# Designing a minibinder for a Sphingomonas SnoaL-like protein

The target is a SnoaL-like domain-containing protein from Sphingomonas.

Target sequence: MTNQERAMDDRQAIEVAMATYSQALDARDWALLDQVFAEDVAAVTLAPEAVRGRANFVAMISGFLDPCGPTQHLFGPTLATVEGDTATSTTPFRAFHCDQLYATRVYEAIGRYHVRWRRTAEGWRATRWEYALAAHVGDPSLLGAAIPQAS

Starting binder sequence: GQTPKEAAIAFRLGEVKRFVKDLRKNKPLMTPEQRAREASNLRSMMEEFLANKALTPEQKAIIDELIAKLSS

The predicted pose of the binder on its target:
């Protein structure tokens, strides 16, 4: 396999990982995210501190989405740059959410994901996952401040 | 460490801050009905925040400031 063919395979694998993330969220198939996130991933959000660790980040995402009705995370093409065993990528997204009564309320976030990747024996895994919100449309209360009550 | 619940609160607070900022920026371009609808959505979200026992006093103060910035 040539260096150019290997680079194309790597970019394809990263794009598949982004698609796997979308599928995991919309299907609520949280175990699929083990194929996307490194165990030590840092998620950069609109919060002042990163969310550290795959288990913590997946728990946060599921808390947002479990109360929703249907969702669809649509991505545009991923632009990736591979440098040896690391890579970076940018993927535009539209993340559409319905309430459980099926479109009586809707919320859509648009923006980009900026992701840093590491090559592992099992494939590429995200080590830094940045959510870069550009805009929203609709009713953000649909996610319901989606904040579990503290016990 | 930060629990998943604390992380979710921090993220949603960041979103509300951003959404209030955007609404205030766009206010001159909106009808009164558009402004009232968007403000009502954000106020509802922030009232859910204030009911949450997990908020720190600092986070509550931020929400109080954001509510004050919304006018109806």
């Amino acid at each position: 396999m040539t260096n150019q063919e290997r680079a194309m395979d790597d970019r394809q694998a990263i794009e598949v990982a982004m698609a796997t993330y979308s599928q995991a969220l919309d299907a609520r198939d949280w175990a699929l995210l083990d194929q996307v996130f490194a165990e030590d991933v840092a998620a950069v959000t609109l919060a002042p501190e990163a969310v550290r660790g795959r288990a913590n980040f997946v728990a946060m995402i599921s808390g947002f989405l479990d109360p929703c009705g249907p969702t669809q995370h649509l991505f545009g093409p991923t632009l990736a740059t591979v440098e040896g065993d690391t890579a970076t990528s940018t993927t535009p997204f539209r993340a559409f959410h319905c309430d459980q009564l099926y479109a009586t309320r809707v919320y859509e976030a648009i923006g980009r994901y900026h992701v840093r990747w590491r090559r592992t024996a099992e494939g590429w895994r995200a080590t830094r996952w940045e959510y870069a919100l550009a805009a929203h449309v609709g009713d953000p209360s649909l996610l319901g401040a989606a904040i579990p009550q503290a016990s | 460490g930060q629990t998943p619940k604390e992380a979710a609160i921090a993220f949603r607070l960041g979103e509300v801050k951003r959404f209030v900022k955007d609404l205030r920026k766009n206010k001159p371009l909106m009808t009164p009905e558009q402004r009232a609808r968007e403000a009502s959505n954000l106020r509802s979200m922030m009232e859910e925040f204030l009911a949450n026992k997990a908020l720190t006093p600092e986070q509550k103060a931020i929400i109080d400031e954001l509510i004050a910035k919304l006018s109806s």

All structures and binding changes described here come from a model's assessment of each variant's predicted interface, not from measurement.

## 1. Position 49

What happens on changing phenylalanine 49 to leucine, in the binder's second helix?

The modelled interface improves, and this variant becomes the baseline for further replacements. Phe49 rests against target Ile147, whereas the smaller leucine only grazes it, and binder Glu48 now packs against target Ala145. Removing the ring may let this stretch of the target settle more comfortably.

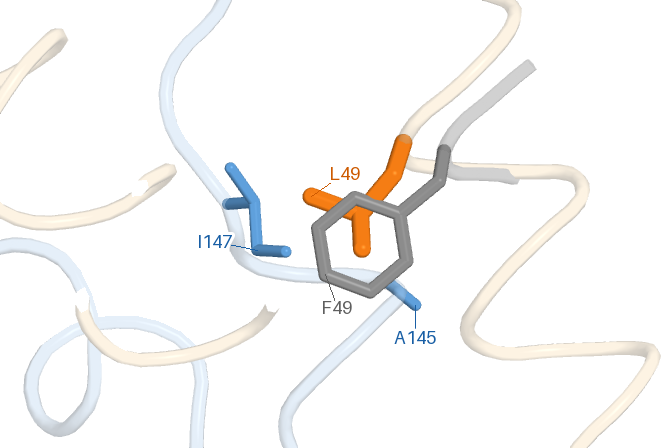
Phenylalanine 49 to leucine, with the old side chain gray, the new one orange, and target Ala145 and Ile147 blue. Only one of the repeated predictions is pictured each time, with dashes for its possible hydrogen bonds; the text follows the consensus of the predictions, so the two can differ.

## 2. Positions 2, 41 and 48

How does the binder respond to changing glutamine 2 to glutamate, asparagine 41 to glutamine and glutamate 48 to phenylalanine?

It is a far poorer predicted binder, so the baseline stays. Asn41 normally lies against target Asp139, and Glu48 hydrogen-bonds to the backbone of target Ala145. A phenyl ring cannot make that bond, but the variant has no reliable placement, leaving the cause uncertain.

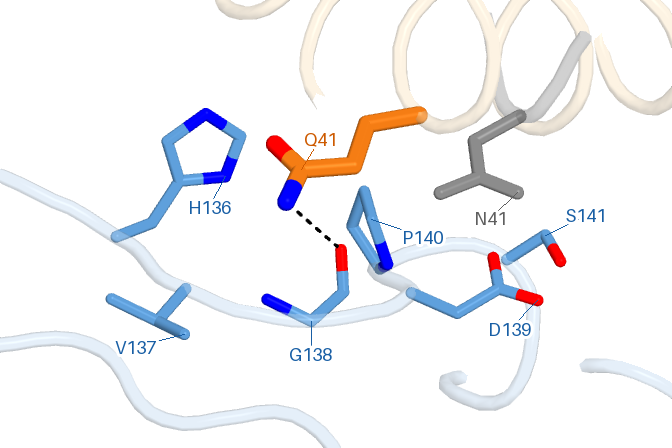
Asparagine 41 to glutamine, beside the target stretch from His136 to Ser141.

## 3. Positions 2, 12 and 15

What about glutamine 2 to leucine, together with arginine 12 to tyrosine and glutamate 15 to glutamine in the first helix?

The calculation favors this variant, and all three replacements join the baseline. Arg12 meets target Phe64 and Leu143 and bonds to the backbone of Pro140; Tyr12 lies against target Leu143, Gly144 and Ile147, a largely nonpolar patch that plausibly suits a ring. Gln15 keeps the contact with target Leu46 and adds a hydrogen bond to target Tyr107, while position 2 remains peripheral.

Elsewhere, binder Ala10 reaches target Ala47 and binder Glu38 bonds to target His136, though Glu48 lets go of target Ala145. No single replacement can take the credit.

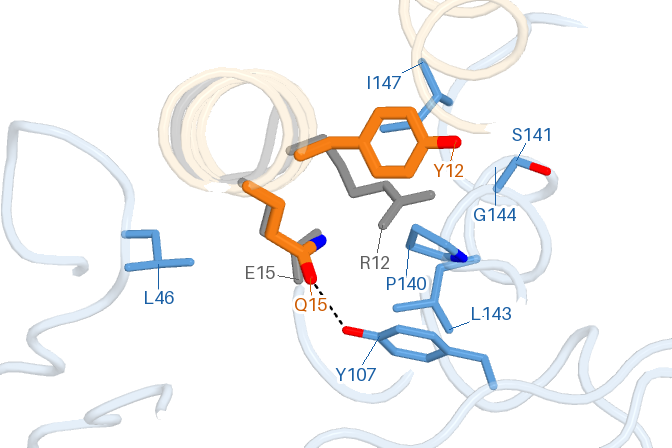
Arginine 12 to tyrosine and glutamate 15 to glutamine, with target residues including Leu46, Tyr107, Leu143 and Ile147.

## 4. Positions 8 and 11

Staying in the first helix, what follows from changing alanine 8 to leucine and phenylalanine 11 to asparagine?

Predicted binding is about the same, and neither is kept. Phe11 nestles among target Thr45, Leu46, Met60, Phe64 and Tyr131. Asparagine gives up Leu46 and Tyr131 but hydrogen-bonds to Thr45, while binder Leu8 extends to target Gly63, Ala146 and Ile147. These gains may offset the missing ring.

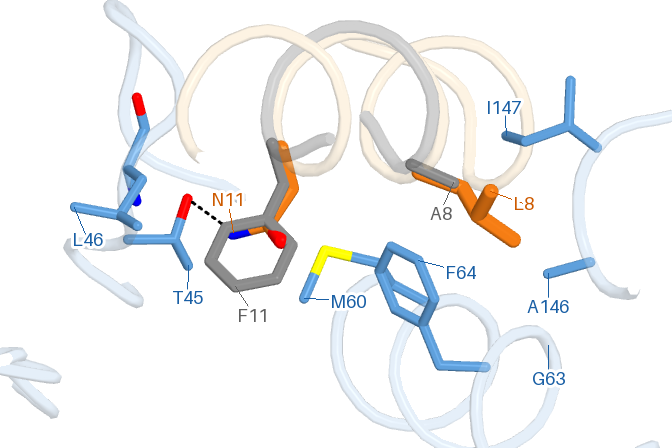
Alanine 8 to leucine and phenylalanine 11 to asparagine, near target Thr45, Met60, Phe64 and Ile147.

## 5. Positions 11 and 41

Suppose we change phenylalanine 11 to tyrosine and asparagine 41 to glutamate?

The modelled interface deteriorates sharply, and the baseline stands. Tyr11 touches the same residues as phenylalanine, but Glu41 puts a negative charge next to target Asp139. Binder Glu38 also loses its bond to target His136, and Glu48 leaves target Gly144. Repulsion along the second helix is a plausible cause, although the added tyrosine hydroxyl may contribute.

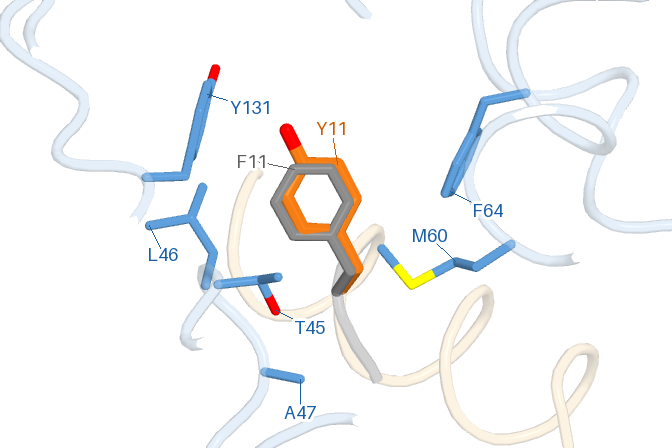
Phenylalanine 11 to tyrosine, among target Thr45, Leu46, Met60, Phe64 and Tyr131.

## 6. Positions 18, 19 and 53

What comes of changing arginine 18 to methionine, phenylalanine 19 to serine and lysine 53 to threonine?

This variant is expected to be a much weaker binder and is dropped. Met18 lies along target Leu133 to His136 without arginine's hydrogen bonds to that strand's backbone. Ser19 bonds to target His136 but surrenders the ring's packing against Leu133, His136 and Pro140. Thr53 loses only a glancing contact, while several second-helix contacts vanish. A looser hold on the strand may explain the decline.

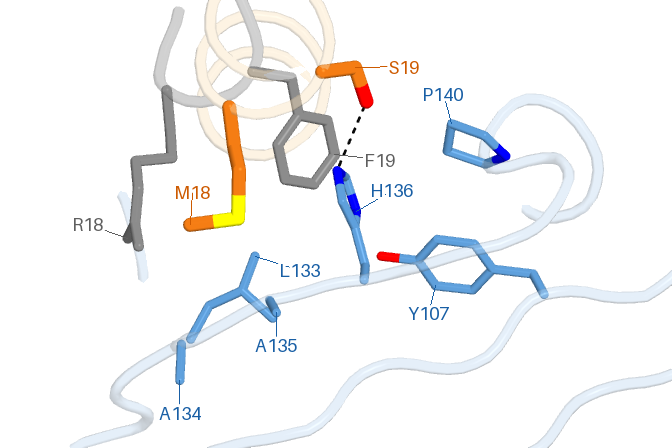
Arginine 18 to methionine and phenylalanine 19 to serine, alongside target Leu133 to His136 and Pro140.

## 7. Positions 4, 10 and 38

How do proline 4 to aspartate, alanine 10 to serine and glutamate 38 to alanine fare together?

They are strongly disfavored by the calculation and are not kept. In the baseline, Pro4 sits against target Asn56 and Ala59, Ala10 meets target Ala47, and Glu38 bonds to target His136. Making the small nonpolar residues polar while removing that bond could be costly, but no dependable complex emerges to confirm it.

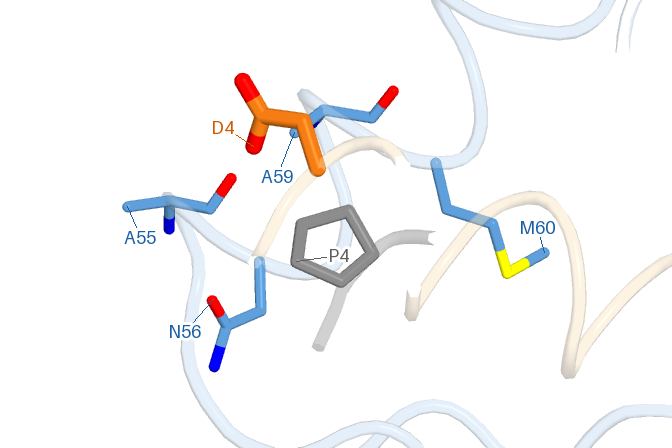
Proline 4 to aspartate, superimposed on the baseline's pose near target Asn56, Ala59 and Met60.

## 8. Positions 15, 41 and 53

What if we change glutamine 15 to lysine, asparagine 41 to aspartate and lysine 53 to tyrosine?

The result is a much poorer predicted binder, which the model cannot dock with confidence, and the baseline holds. Asp41, like glutamate earlier, would bring an acid toward target Asp139. Lys15 would also put a charge beside nonpolar target Leu46 and might disturb the bond to Tyr107. Either could contribute.

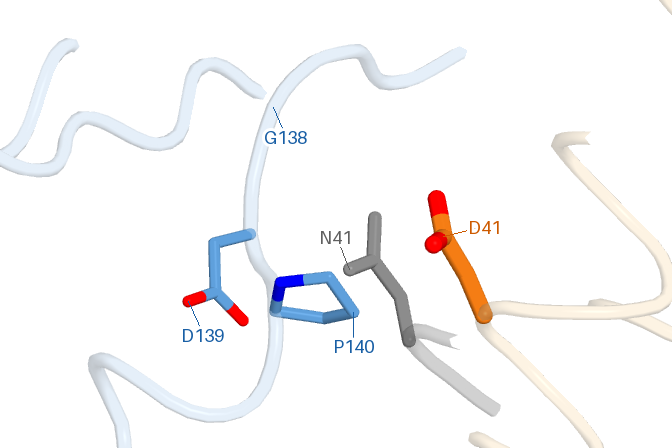
Asparagine 41 to aspartate, with target Gly138, Asp139 and Pro140.

## 9. Positions 11, 19 and 49

What is the effect of changing phenylalanine 11 to leucine, phenylalanine 19 to leucine and leucine 49 to phenylalanine?

Binding is expected to be far weaker, so all three are discarded. No trustworthy arrangement is found. Leucine is hydrophobic but lacks the broad face that Phe11 offers around target Phe64 and Phe19 offers around target His136. The third replacement also reverses the first variant's gain, so the missing rings may not be solely responsible.

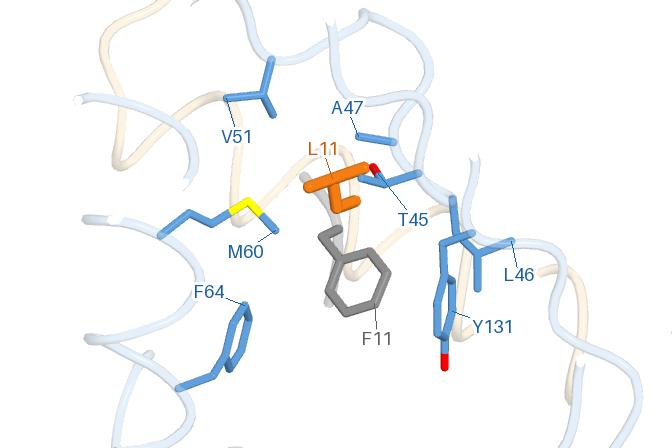
Phenylalanine 11 to leucine, overlaid on the baseline's pose among target Leu46, Met60, Phe64 and Tyr131.

## 10. Positions 15 and 48

Where does changing glutamine 15 to phenylalanine and glutamate 48 to leucine lead?

The calculation heavily disfavors the pair, and the baseline remains. Phe15 cannot reproduce glutamine's hydrogen bond to target Tyr107, and Leu48 offers nothing polar to the target backbone around Gly144. These sites may prefer polar groups, though the variant's position on the target is too uncertain to tell.

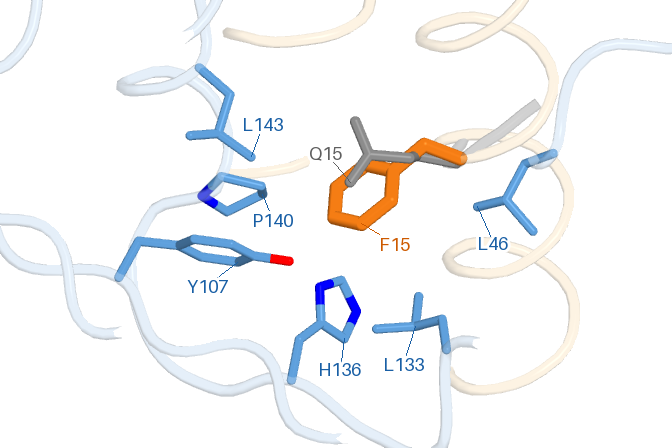
Glutamine 15 to phenylalanine, with target residues including Leu46, Tyr107 and Leu133.

## 11. Positions 7 and 18

And alanine 7 to valine combined with arginine 18 to methionine?

The modelled interface deteriorates greatly, leaving no convincing complex, and both are set aside. Ala7 fits against target Val51 and Met60, where branched valine may be too bulky. Met18 again removes the group that bonds to the backbone of target Leu133 and Ala134, but its effect is not isolated.

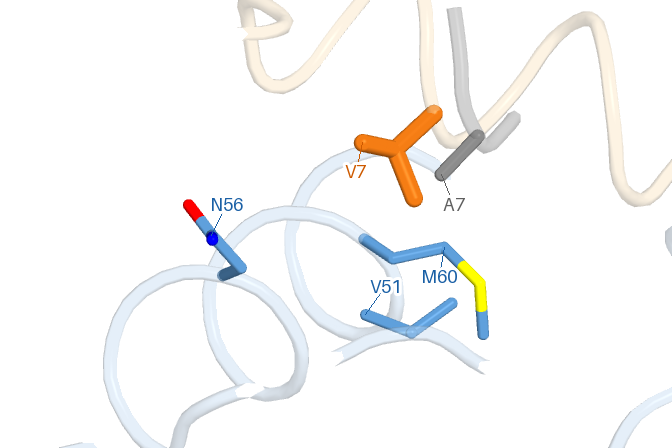
Alanine 7 to valine, near target Val51, Asn56 and Met60.

## 12. Positions 7 and 48

What happens with alanine 7 to serine and glutamate 48 to glutamine?

This is a better predicted binder and becomes the baseline. Gln48 stays against target Gly144 and adds a hydrogen bond to the backbone of target Ser141; unlike a carboxylate, its amide can donate to a carbonyl. Ser7 retains target Met60 but not Val51, and binder Ala10 leaves target Ala47. The new bond is an appealing explanation, although serine's share is unknown.

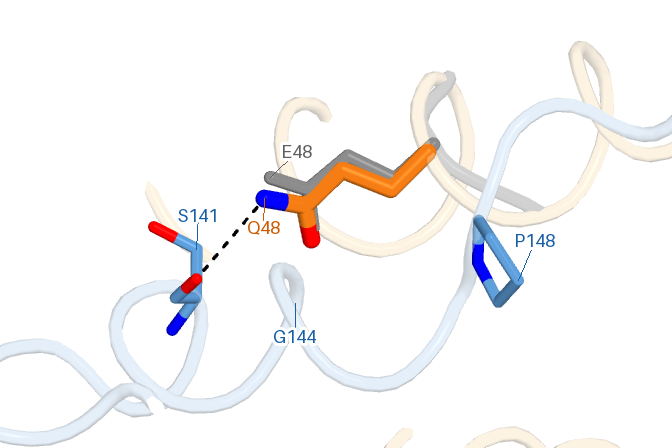
Glutamate 48 to glutamine, with target Ser141, Gly144 and Pro148.

## 13. Position 5

Does reversing a charge, lysine 5 to glutamate, make a difference?

The modelled interface is essentially unchanged, and lysine stays. Lys5 has no lasting target contact, and glutamate merely brushes target Pro148, so neither charge appears to have a partner.

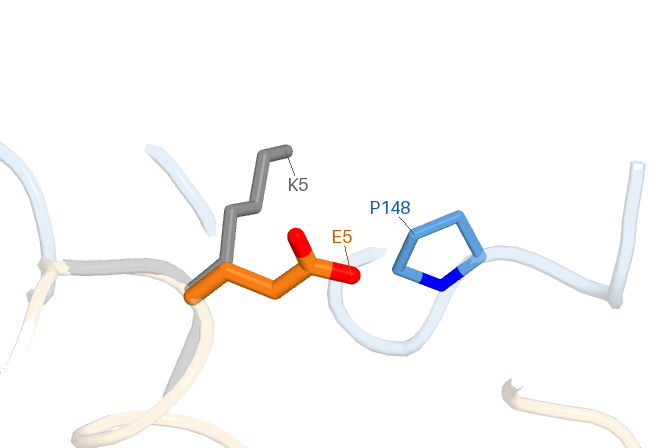
Lysine 5 to glutamate, near target Pro148.

## 14. Position 27

How about lysine 27 to arginine, farther along the first helix?

The calculation shows no real preference, so the baseline is retained. Both side chains are positive, and neither engages the target.

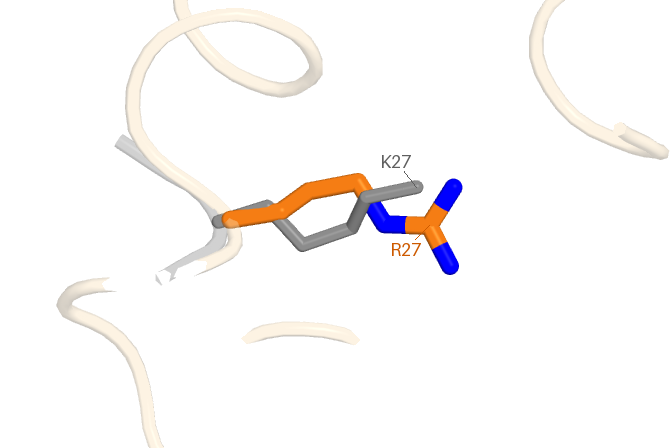
Lysine 27 to arginine, with no target residue close enough to draw.

## 15. Position 37

What does arginine 37 to glutamate do in the second helix?

Expected binding stays about level, and arginine is kept. Neither residue holds onto the target. The bond from binder Gln15 to target Tyr107 disappears, suggesting that it is not essential by itself.

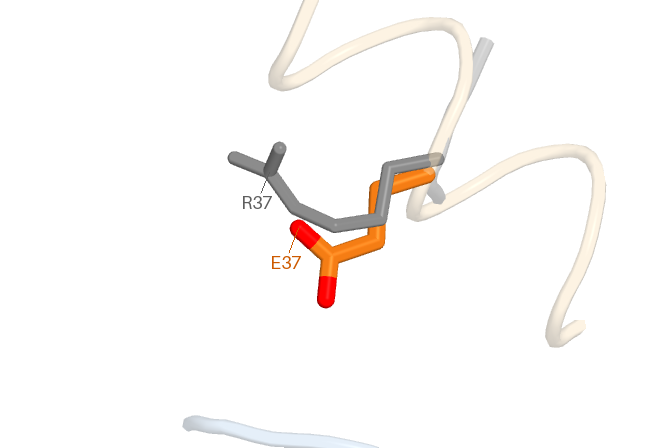
Arginine 37 to glutamate, with no target residue within drawing range.

## 16. Position 16

What follows from trimming valine 16 to alanine?

It gives a comparable predicted binder and is not adopted. Although it neighbors Gln15, position 16 makes no persistent target contact in either form. Binder Ile9 gains packing against target Ile147 and Pro148, without evident benefit.

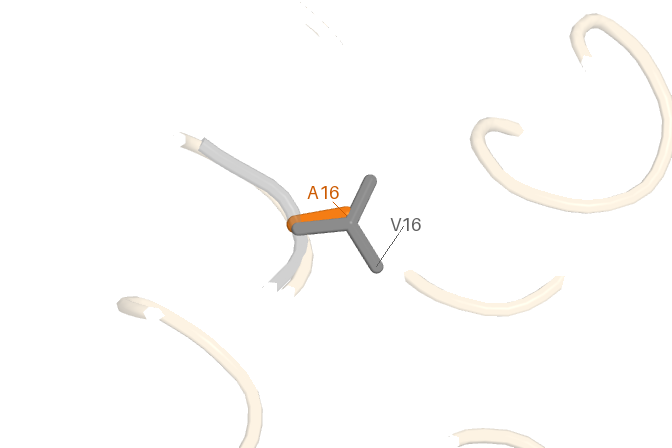
Valine 16 to alanine, with no target residue near enough to appear.

## 17. Positions 14, 45 and 48

How does the binder take glycine 14 to leucine, methionine 45 to leucine and glutamine 48 to leucine?

It is expected to bind much more weakly, and the variant is rejected. Gly14 skims target Leu46, so leucine might crowd that spot. Leu45 may not match flexible methionine's fit against target Pro140 and Ser141, and the Leu48 side chain cannot bond to Ser141. Without a credible bound structure, these possibilities remain open.

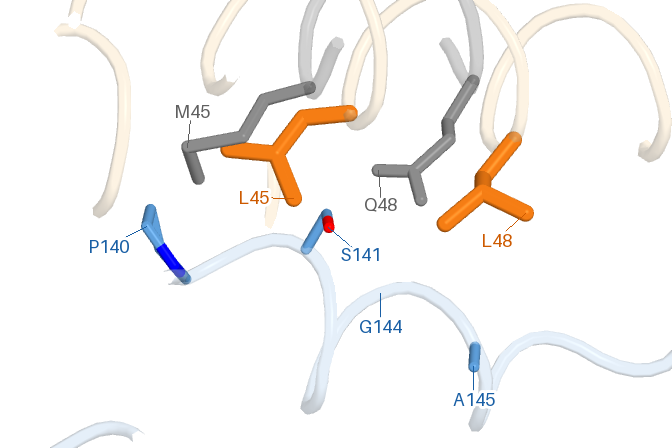
Methionine 45 to leucine and glutamine 48 to leucine, with target Pro140, Ser141, Gly144 and Ala145.

## 18. Position 63

Does isoleucine 63 to valine, in the third helix, alter anything?

Predicted binding hardly moves, and isoleucine remains. Both are branched hydrophobic residues, and neither has a stable contact with the target.

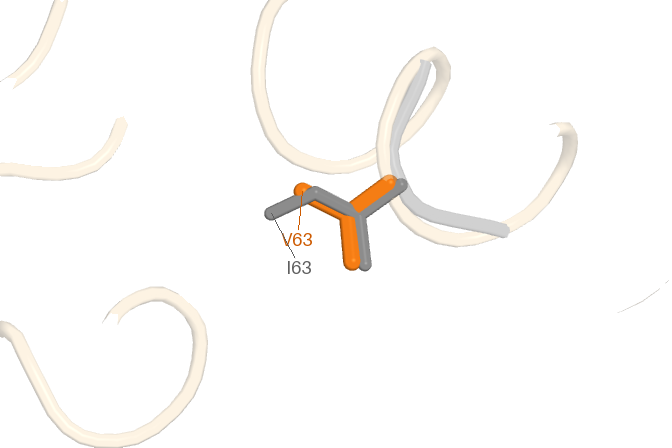
Isoleucine 63 to valine, with no target residue nearby to show.

## 19. Position 53

What about lysine 53 to histidine, in the loop after the second helix?

The variant is a poorer predicted binder, so lysine stays. In this baseline Lys53 lies against target Ala150 and Ser151 and bonds to the Ser151 backbone; histidine keeps only Ala150. Binder Gln15 also loses its bond to target Tyr107, but variant 15 tolerates that, making the lost reach to Ser151 the likelier cause.

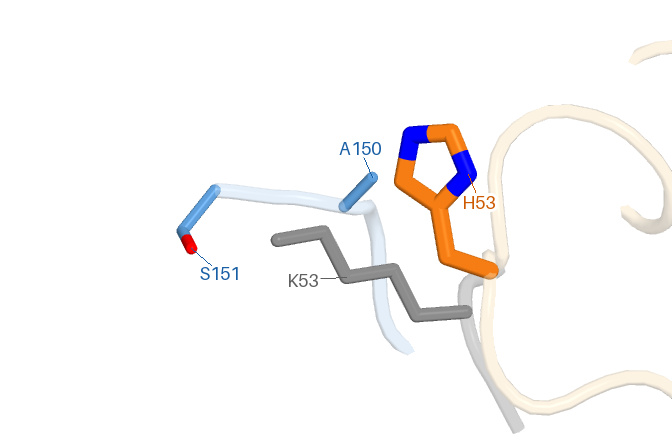
Lysine 53 to histidine, beside target Ala150 and Ser151.

## The resulting design

Variant 12 is the best overall, a far better predicted binder than the start, with a confidently modelled interface. It carries glutamine 2 to leucine, alanine 7 to serine, arginine 12 to tyrosine, glutamate 15 to glutamine, glutamate 48 to glutamine and phenylalanine 49 to leucine.

Final binder sequence: GLTPKESAIAFYLGQVKRFVKDLRKNKPLMTPEQRAREASNLRSMMEQLLANKALTPEQKAIIDELIAKLSS

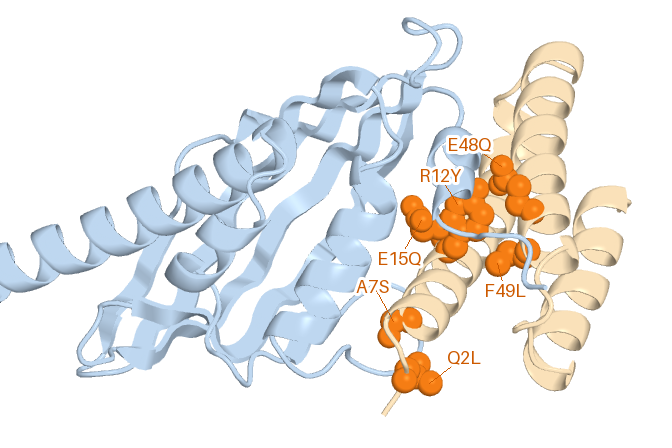
The whole complex, with the target pale blue, the binder pale orange and the replaced side chains as orange spheres.

## What this target wants from a binder

The predictions favor an aromatic face on the binder's first helix: Phe11 among target Leu46, Met60, Phe64 and Tyr131, Tyr12 against target Leu143 and Ile147, and Phe19 against target Leu133, His136 and Pro140. Met45 adds packing from the second helix, position 7 stays small, and leucine is preferred to phenylalanine at 49.

Around this core, they favor hydrogen-bonding side chains. Binder Arg18, Gln48, Asn52 and Lys53 reach the target's backbone, while Gln15 and Glu38 pair with target Tyr107 and His136.

The calculation disfavors histidine at 53, as well as variants with an acid at 41, a hydrophobic residue at 48, methionine at 18 or no ring at 19, though those warnings rest on combined replacements. The replacements tried at binder positions 5, 16, 27, 37 and 63, which have little or no target contact, leave predicted binding about the same.